The starting design was a 66-residue minibinder against the Mu-like prophage protein gp16 from Desulfovibrionaceae. All structures and changes in binding described here came from computer prediction, with nothing measured in the lab.

Target sequence: MRPESRKSLLAKIHIAKKDLGLDDASYRAVLERLTEHESAGDCTVPQLVRVVAYLRTLGWQEPAKKPSRRKPAVPGAAGYIDKMEALLAEAKRPWSYAGGIAKRMFGVEKLEWLTPEQARGVLAALSRDAARHGRPA

Starting binder sequence: SKRDSREFRRLKRAARSALRNNEPSSRISNIIRKMLRLSKGDSKKGDQAFDLGMRLLRKIEAAAAQ

Predicted complex (target, then binder):
């Protein structure tokens, strides 16, 4: 597995601190205990990986990434994804079109990260658009 | 404050019990976050909250290795 970049890890830590509502003192205490540094900027990549892992144990959930340009694999939702593919093909739209809908409706950055229920919602939006424009739904 | 110290100790006991009884990780995480806020940079309280967080992390990592 390719190691995550230093820049990406630092961004995650910044987001996680905010999302968890950690004040500066609490964050600094955790950082110093894990890494013996006062600033994340002074930490090695393995140390930053450990910081992210610890913040996840405190309840942090990662935000979604940008939508996929290829047909997504969504566990438990393959049927919905197949129907989306058919609607997109009929409308001559790329997968990024469905990705935009997912982001607007649910804040999900990648189609692969949709739950089956969210995938059903995106499919419904595509079906409504098809019906509105006289295309087969 | 004395009220904060009593609450910190109460949370520490609750977290230890939750870990021992394999209660949901989300519950234990919530307790630990409260402990961190109450530690207010106190080195001893910070150590205790940190240690509980590390115990939870090791438990999650061990379960994932199965």
């Amino acid at each position: 597995m390719r190691p995550e970049s230093r820049k990406s890890l630092l961004a995650k830590i910044h987001i996680a601190k905010k999302d968890l509502g950690l004040d500066d003192a609490s964050y600094r205490a955790v950082l110093e205990r894990l890494t013996e540094h006062e600033s994340a900027g002074d930490c090695t990549v393995p140390q930053l990986v450990r910081v992210v892992a610890y913040l996840r144990t405190l309840g942090w959930q990662e935000p979604a990434k940008k939508p996929s340009r290829r047909k997504p694999a969504v566990p438990g939702a393959a049927g919905y994804i197949d129907k989306m593919e058919a609607l997109l093909a009929e409308a001559k739209r790329p997968w990024s079109y469905a990705g935009g809908i997912a982001k607007r409706m649910f804040g999900v950055e990648k189609l692969e990260w949709l739950t089956p229920e969210q995938a059903r919602g995106v499919l419904a939006a595509l079906s409504r658009d098809a019906a509105r424009h006289g295309r087969p739904a | 404050s004395k009220r904060d110290s009593r609450e910190f100790r109460r949370l520490k006991r609750a977290a230890r019990s939750a870990l021992r009884n394999n209660e949901p990780s989300s519950r234990i995480s919530n307790i630990i976050r409260k402990m961190l806020r109450l530690s207010k940079g106190d080195s001893k309280k910070g150590d205790q909250a940190f240690d509980l967080g590390m115990r939870l992390l090791r438990k999650i990592e061990a379960a994932a290795a199965q």

The binder lay against a largely helical patch of the target. From its second helix, Ser29, Ile32, Arg33 and Leu36 gathered around target Leu58. Ser29 and Arg33 also hydrogen-bonded to the backbone of target Thr57 and Leu58, respectively, and Arg33 reached target Leu20.

On the binder's third helix, Phe50 rested against target Arg33, Leu34 and Tyr54, and Met54, Leu56 and Leu57 continued the contact along target Ala53, Tyr54 and Thr57. Binder Ser43 and Asp47 engaged target Arg33, while binder Glu61 formed a salt bridge with target Arg50.

Each variant was built on the best design so far, called the reference, and compared with it. Below, residues belong to the binder unless marked as the target's.

## Variant 1

The predicted effect of Phe50→Asp + Met54→Trp on affinity was strongly detrimental. Phe50 had covered target Arg33, Leu34 and Tyr54, and Met54 had leaned on the same tyrosine. The variant could not be placed reliably. A charge on that largely nonpolar surface, or the bulk of tryptophan beside it, may have been responsible.

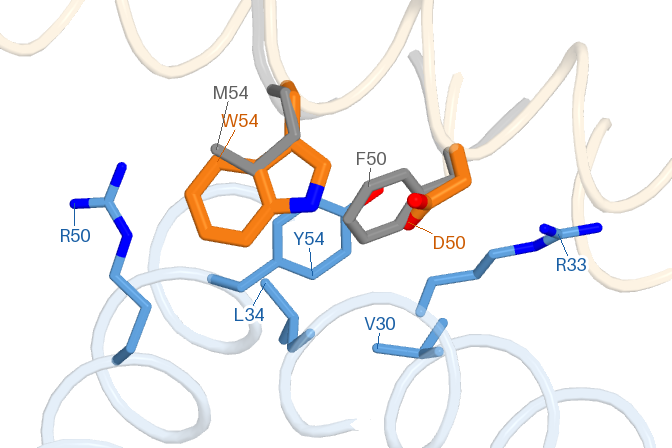
Phe50→Asp + Met54→Trp laid onto the earlier pose near target Arg33, Leu34 and Tyr54, with old side chains gray, new ones orange and target residues blue. Here and below, any dashes link polar atoms that lie close in one sampled model; some don't hold up in repeat predictions, and the text doesn't count them.

## Variant 2

In the Asp47→Glu + Leu57→Ala variant, predicted recognition of the target was intact. Glu47 only grazed target Arg33, where aspartate had made a salt bridge. Ala57 gave up leucine's contacts with target Ala53 and Tyr54 and scarcely reached target Thr57, whose backbone also lost its hydrogen bond from Ser29. These contacts appeared dispensable, but the reference was unchanged.

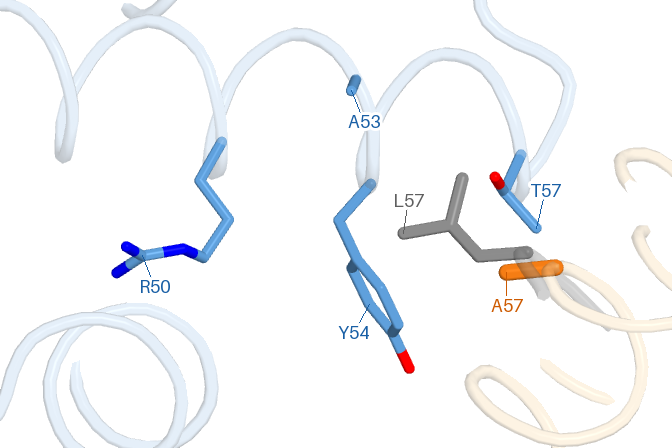
Leu57→Ala beside target Ala53, Tyr54 and Thr57.

## Variant 3

Arg37→Leu + Leu56→Lys seemed to enhance predicted affinity. Arg37 had found no lasting partner, whereas Leu37 settled against target Leu22. Lys56 lay on target Thr57 as leucine had. Nearby, Leu36 gained contact with target Ser26, and Arg33 stopped packing on target Leu58. The new leucine pairing was a plausible reason, though neither change was tested alone. Both entered the reference.

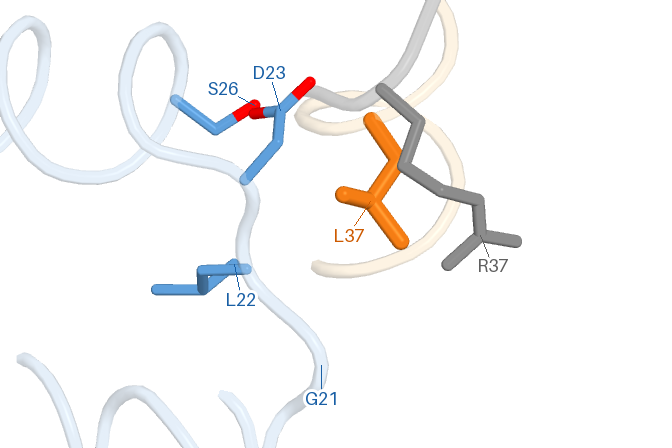
Arg37→Leu beside target Gly21, Leu22, Asp23 and Ser26.

## Variant 4

Gly46→Glu probably improved binding, according to the prediction. Glycine had only brushed target Arg33. Glutamate formed a salt bridge with it and lay across target Ala29, so an empty position apparently gained both a complementary charge and some packing. The Leu36 backbone also acquired a hydrogen bond to target Ser26, while Leu37 slipped off target Leu22. Glu46 was carried forward.

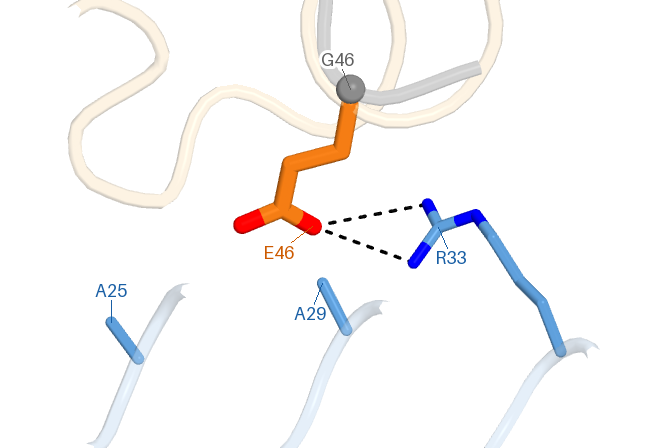
Gly46→Glu with target Ala25, Ala29 and Arg33.

## Variant 5

The computed effect of Arg33→Asn + Phe50→Ala on affinity was severely detrimental. Arg33 had touched target Leu20 and bonded to the target Leu58 backbone. With it and the Phe50 ring gone, the binder moved to another site, where Asn33 hydrogen-bonded to target Phe106 and Gln118, and Ala50 skimmed target Met105 and Gly121. The shorter side chains presumably could not hold the original position.

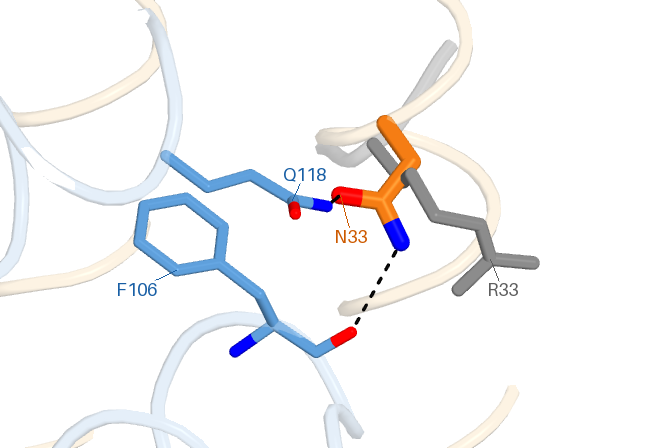
Arg33→Asn near target Phe106 and Gln118, with the old binder laid onto the new pose.

## Variant 6

With Leu36→Ile + Phe50→Leu, modelled recognition was much poorer. Leu36 had fitted against target Val30 and Leu58, and no dependable arrangement emerged for the variant. Both replacements were hydrophobic, which suggested that shape mattered: isoleucine branches close to the backbone, and leucine lacks the flat face that Phe50 had offered target Arg33, Leu34 and Tyr54.

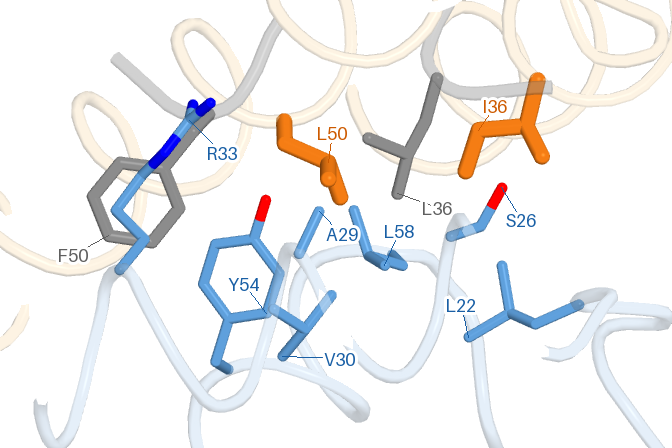
Leu36→Ile + Phe50→Leu among target Val30, Arg33, Tyr54 and Leu58.

## Variant 7

Arg33→Leu + Glu61→Asn seemed to diminish predicted affinity sharply. The binder's position became uncertain. Glu61 had no steady target contact in this reference, so suspicion fell mainly on position 33. A leucine there might still touch target Leu20, but its side chain could not replace arginine's hydrogen bond to the target Leu58 backbone.

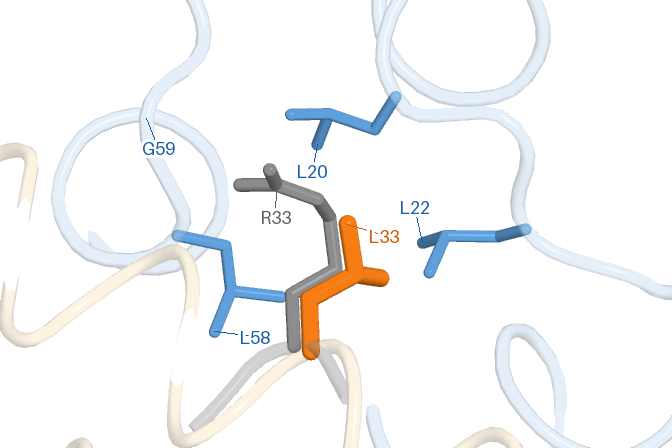
Arg33→Leu laid onto the earlier pose near target Leu20, Leu22 and Leu58.

## Variant 8

Arg33→Leu + Phe50→Val was predicted to impair binding badly. No convincing complex formed. The pair removed both the group that bonded to the target Leu58 backbone and the ring that covered target Leu34 and Tyr54. Both contacting helices were probably weakened, in unknown proportions.

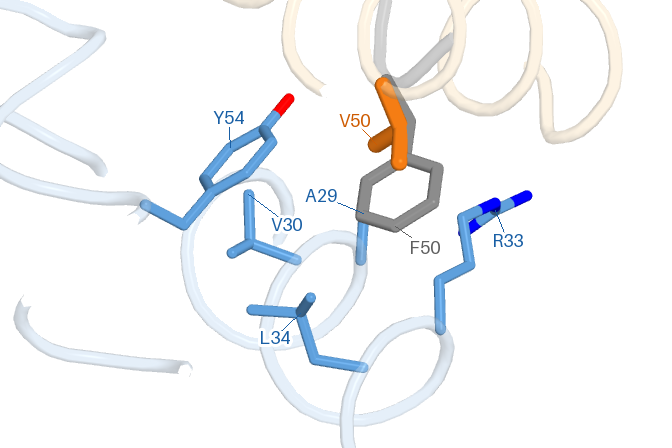
Phe50→Val laid onto the earlier pose near target Arg33, Leu34 and Tyr54.

## Variant 9

The expected effect of Met54→Asp on affinity was highly detrimental. Methionine had packed against target Tyr54, and this one change left the binder without a well-defined placement. A flexible, nonpolar chain suits the surface of an aromatic ring, whereas a short carboxylate would probably lose that packing and be costly to shield from water.

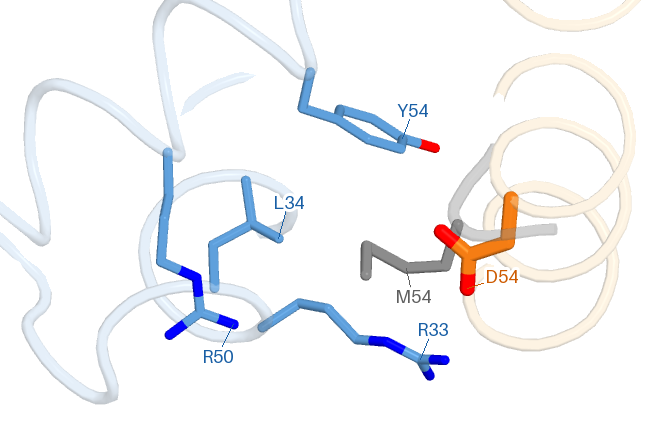
Met54→Asp beside target Leu34, Arg50 and Tyr54.

## Variant 10

In the Gly53→Ala + Lys56→Pro variant, predicted recognition was far poorer. Gly53 had sat just within reach of target Tyr54 and Thr57, and Lys56 had both packed on that threonine and bonded to its backbone. The new contacts could not be assigned with confidence. Proline may have distorted the third helix, or alanine's methyl group may have crowded the target.

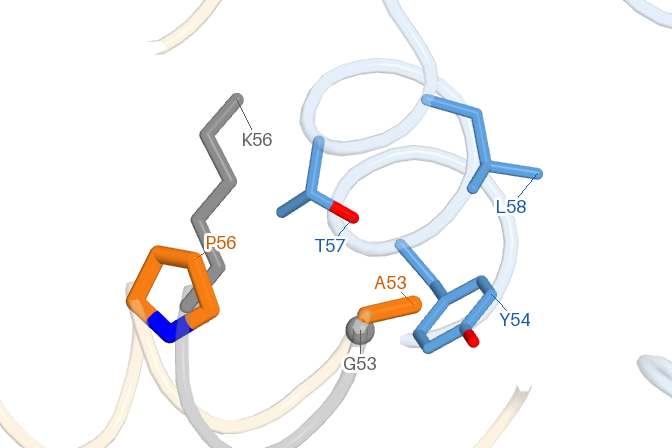
Gly53→Ala + Lys56→Pro laid onto the earlier pose near target Tyr54, Thr57 and Leu58.

## Variant 11

Ser29→His seemed to diminish computed affinity greatly. Serine had hydrogen-bonded to the target Thr57 backbone and touched target Leu58. Histidine spread over target Thr57, Leu58 and Gly59 without that bond, and Arg33 and Lys56 lost their bonds to the target backbone too, although Leu37 regained target Leu22. Since variant 2 had tolerated losing the serine's bond, the likelier problem was a bulky ring disturbing its neighbours.

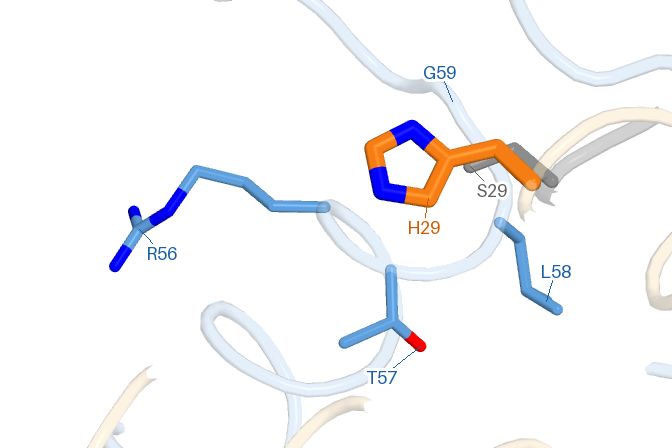
Ser29→His against target Thr57, Leu58 and Gly59.

## Variant 12

Arg33→His + Phe50→Tyr probably impaired binding heavily, judging by the prediction. The binder found no clear resting place. Histidine may have been too short to reach the target Leu58 backbone as arginine had, and tyrosine's hydroxyl may have fitted poorly near target Leu34 and Tyr54. Keeping an aromatic ring at position 50 was not enough in this pair.

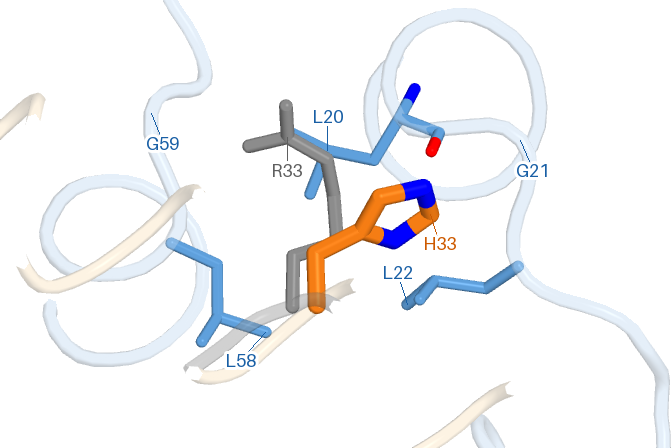
Arg33→His laid onto the earlier pose near target Leu20, Leu58 and Gly59.

## Variant 13

No appreciable effect on affinity was expected from Leu57→Thr. Leucine had spanned target Ala53, Tyr54 and Thr57. The new threonine contacted only target Thr57 but added a hydrogen bond to it, while Lys56 ceased packing there. As with alanine earlier, position 57 did not appear to need a large hydrophobic side chain. The reference stayed as it was.

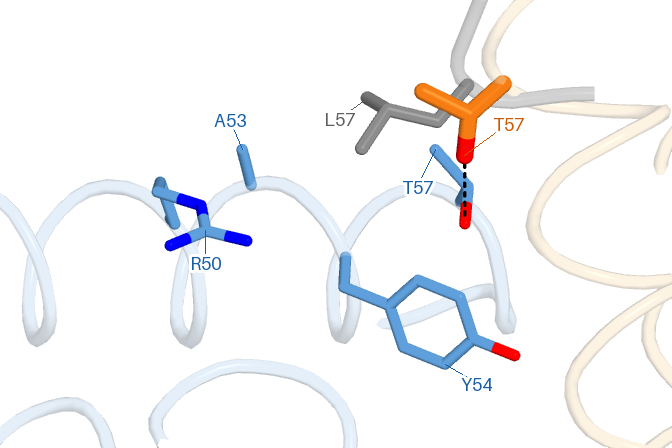
Leu57→Thr beside target Ala53, Tyr54 and Thr57.

## Variant 14

With Arg33→Pro + Leu37→Met, modelled recognition was far weaker. Pro33 touched target Leu58 but made neither arginine's hydrogen bond nor its contact with target Leu20. Met37 bonded through its backbone to target Ser26, which leucine had hardly reached. Ser29 lost its hold on target Thr57 and Leu58, and Leu36 left target Val30, as might follow if proline had bent the second helix.

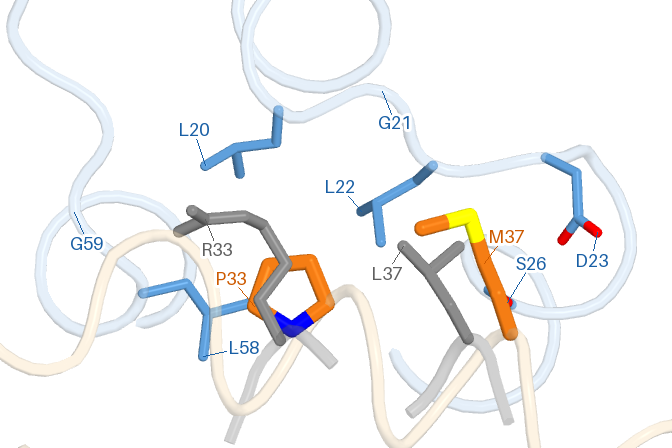
Arg33→Pro + Leu37→Met near target Leu20, Ser26 and Leu58.

## Variant 15

Lys56→Leu + Leu57→Gln seemed to raise predicted affinity. Both new side chains packed on target Thr57. However, the bonds from Lys56 and Ser29 to its backbone disappeared, as did the contacts of position 57 with target Ala53 and Tyr54. The contacts therefore did not explain the gain, and neither change could be credited alone. Both joined the reference, restoring the original Leu56.

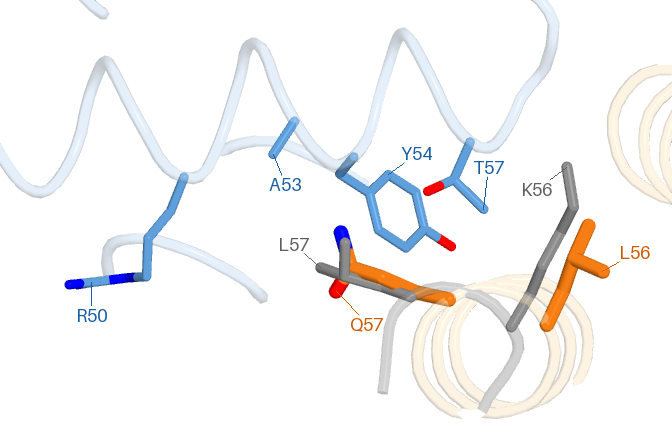
Lys56→Leu + Leu57→Gln near target Ala53, Tyr54 and Thr57.

## Variant 16

Leu37→Ile probably made no difference to predicted binding. Leucine had rested on target Asp23 in this reference, whereas isoleucine made a backbone hydrogen bond to target Ser26. The shifting partners of position 37 suggested a loosely fitted edge of the interface. Leu37 was retained.

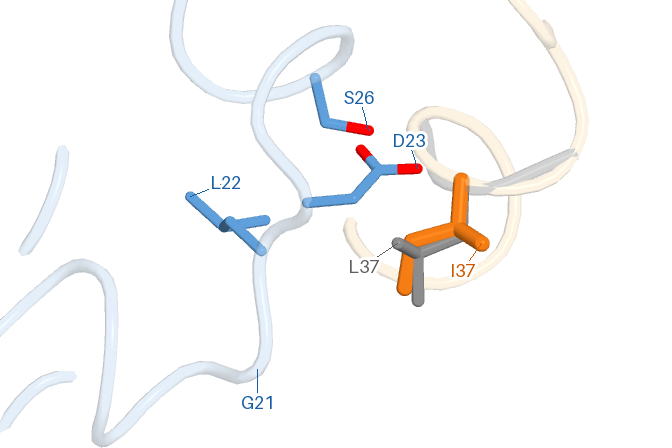
Leu37→Ile beside target Leu22, Asp23 and Ser26.

## Variant 17

The modelled effect of Ile32→Phe + Phe50→Gln on affinity was very detrimental. No trustworthy binding geometry resulted. Ile32 had fitted against target Leu58, where a ring may have been too large, and polar glutamine was probably a poor substitute for Phe50 against target Leu34 and Tyr54.

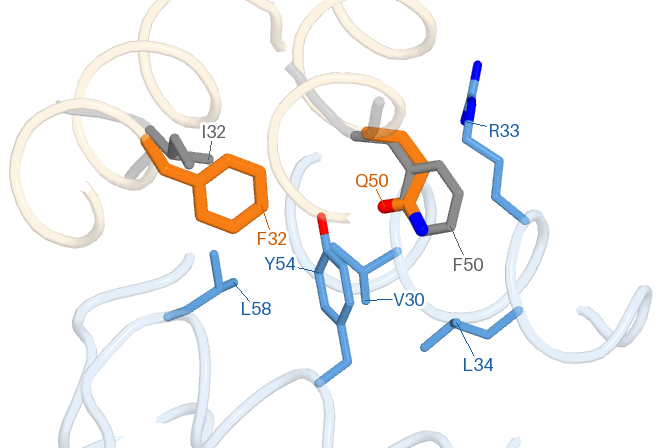
Ile32→Phe + Phe50→Gln laid onto the earlier pose near target Leu34, Tyr54 and Leu58.

## Variant 18

In the Gly41→Phe + Phe50→Val variant, computed recognition was much worse. Gly41, in a loop, had lain near target Ala25 and Arg28, and phenylalanine found no stable contact. Val50 packed on target Ala29, Val30 and Arg33 but no longer on target Leu34 or Tyr54, despite keeping the backbone bond to that tyrosine. Ser43 and Glu46 lost their bonds to target Arg33, which paired with Asp51 instead. Either change could have caused this rearrangement.

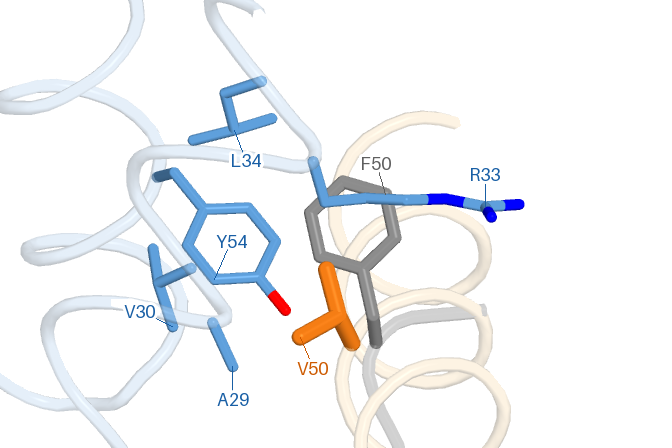
Phe50→Val among target Ala29, Val30, Arg33, Leu34 and Tyr54.

## Variant 19

Gln57→Asp + Ile60→Pro seemed to cut predicted affinity steeply. Gln57 had packed on target Thr57, which Ile60 only just reached, and the variant's placement was unresolved. Position 57 had accepted several side chains, so proline disrupting the helix was a reasonable suspect, although aspartate's charge could not be excluded.

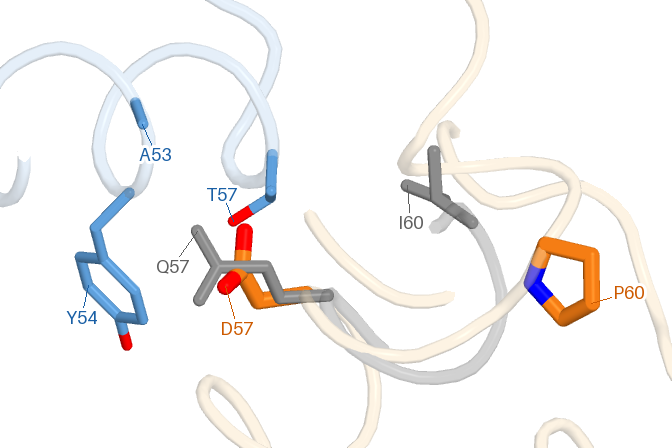
Gln57→Asp + Ile60→Pro near target Ala53, Tyr54 and Thr57.

## The resulting design

The best design overall was variant 15, which differed from the start by Arg37→Leu + Gly46→Glu + Leu57→Gln. It was predicted to bind far better than the starting design, with a confidently modelled interface in which Glu46 paired with both Arg28 and Arg33 of the target.

Final binder sequence: SKRDSREFRRLKRAARSALRNNEPSSRISNIIRKMLLLSKGDSKKEDQAFDLGMRLQRKIEAAAAQ

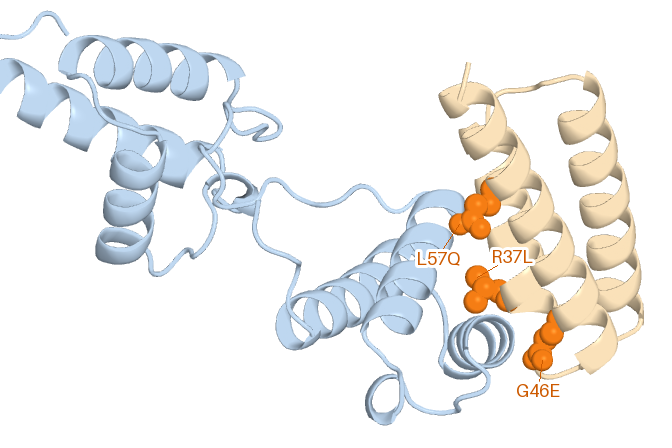
The whole final complex, with the target pale blue, the binder pale orange and the side chains that differ from the start as orange spheres.

For this target, the predictions favored two clusters of contacts. Around target Leu58, they favored a small serine at binder position 29, aliphatic Ile32 and Leu36, and Arg33, long enough to lie on target Leu20 and bond to the target backbone. Around target Leu34 and Tyr54, they favored the Phe50 ring with nonpolar Met54 beside it. Every variant that replaced binder Arg33 or Phe50 fared far worse, although each also carried a second change.

Next to the second cluster, the predictions favored an acidic side chain at position 46 facing the target's arginines, the only gain traced to a single change. The edges were more permissive: position 37 took leucine or isoleucine, position 56 leucine or lysine, and position 57 leucine, alanine, threonine or glutamine. The predictions argued against a bulky ring at position 29, aspartate at position 54 and, on the evidence of paired changes, proline in either contacting helix.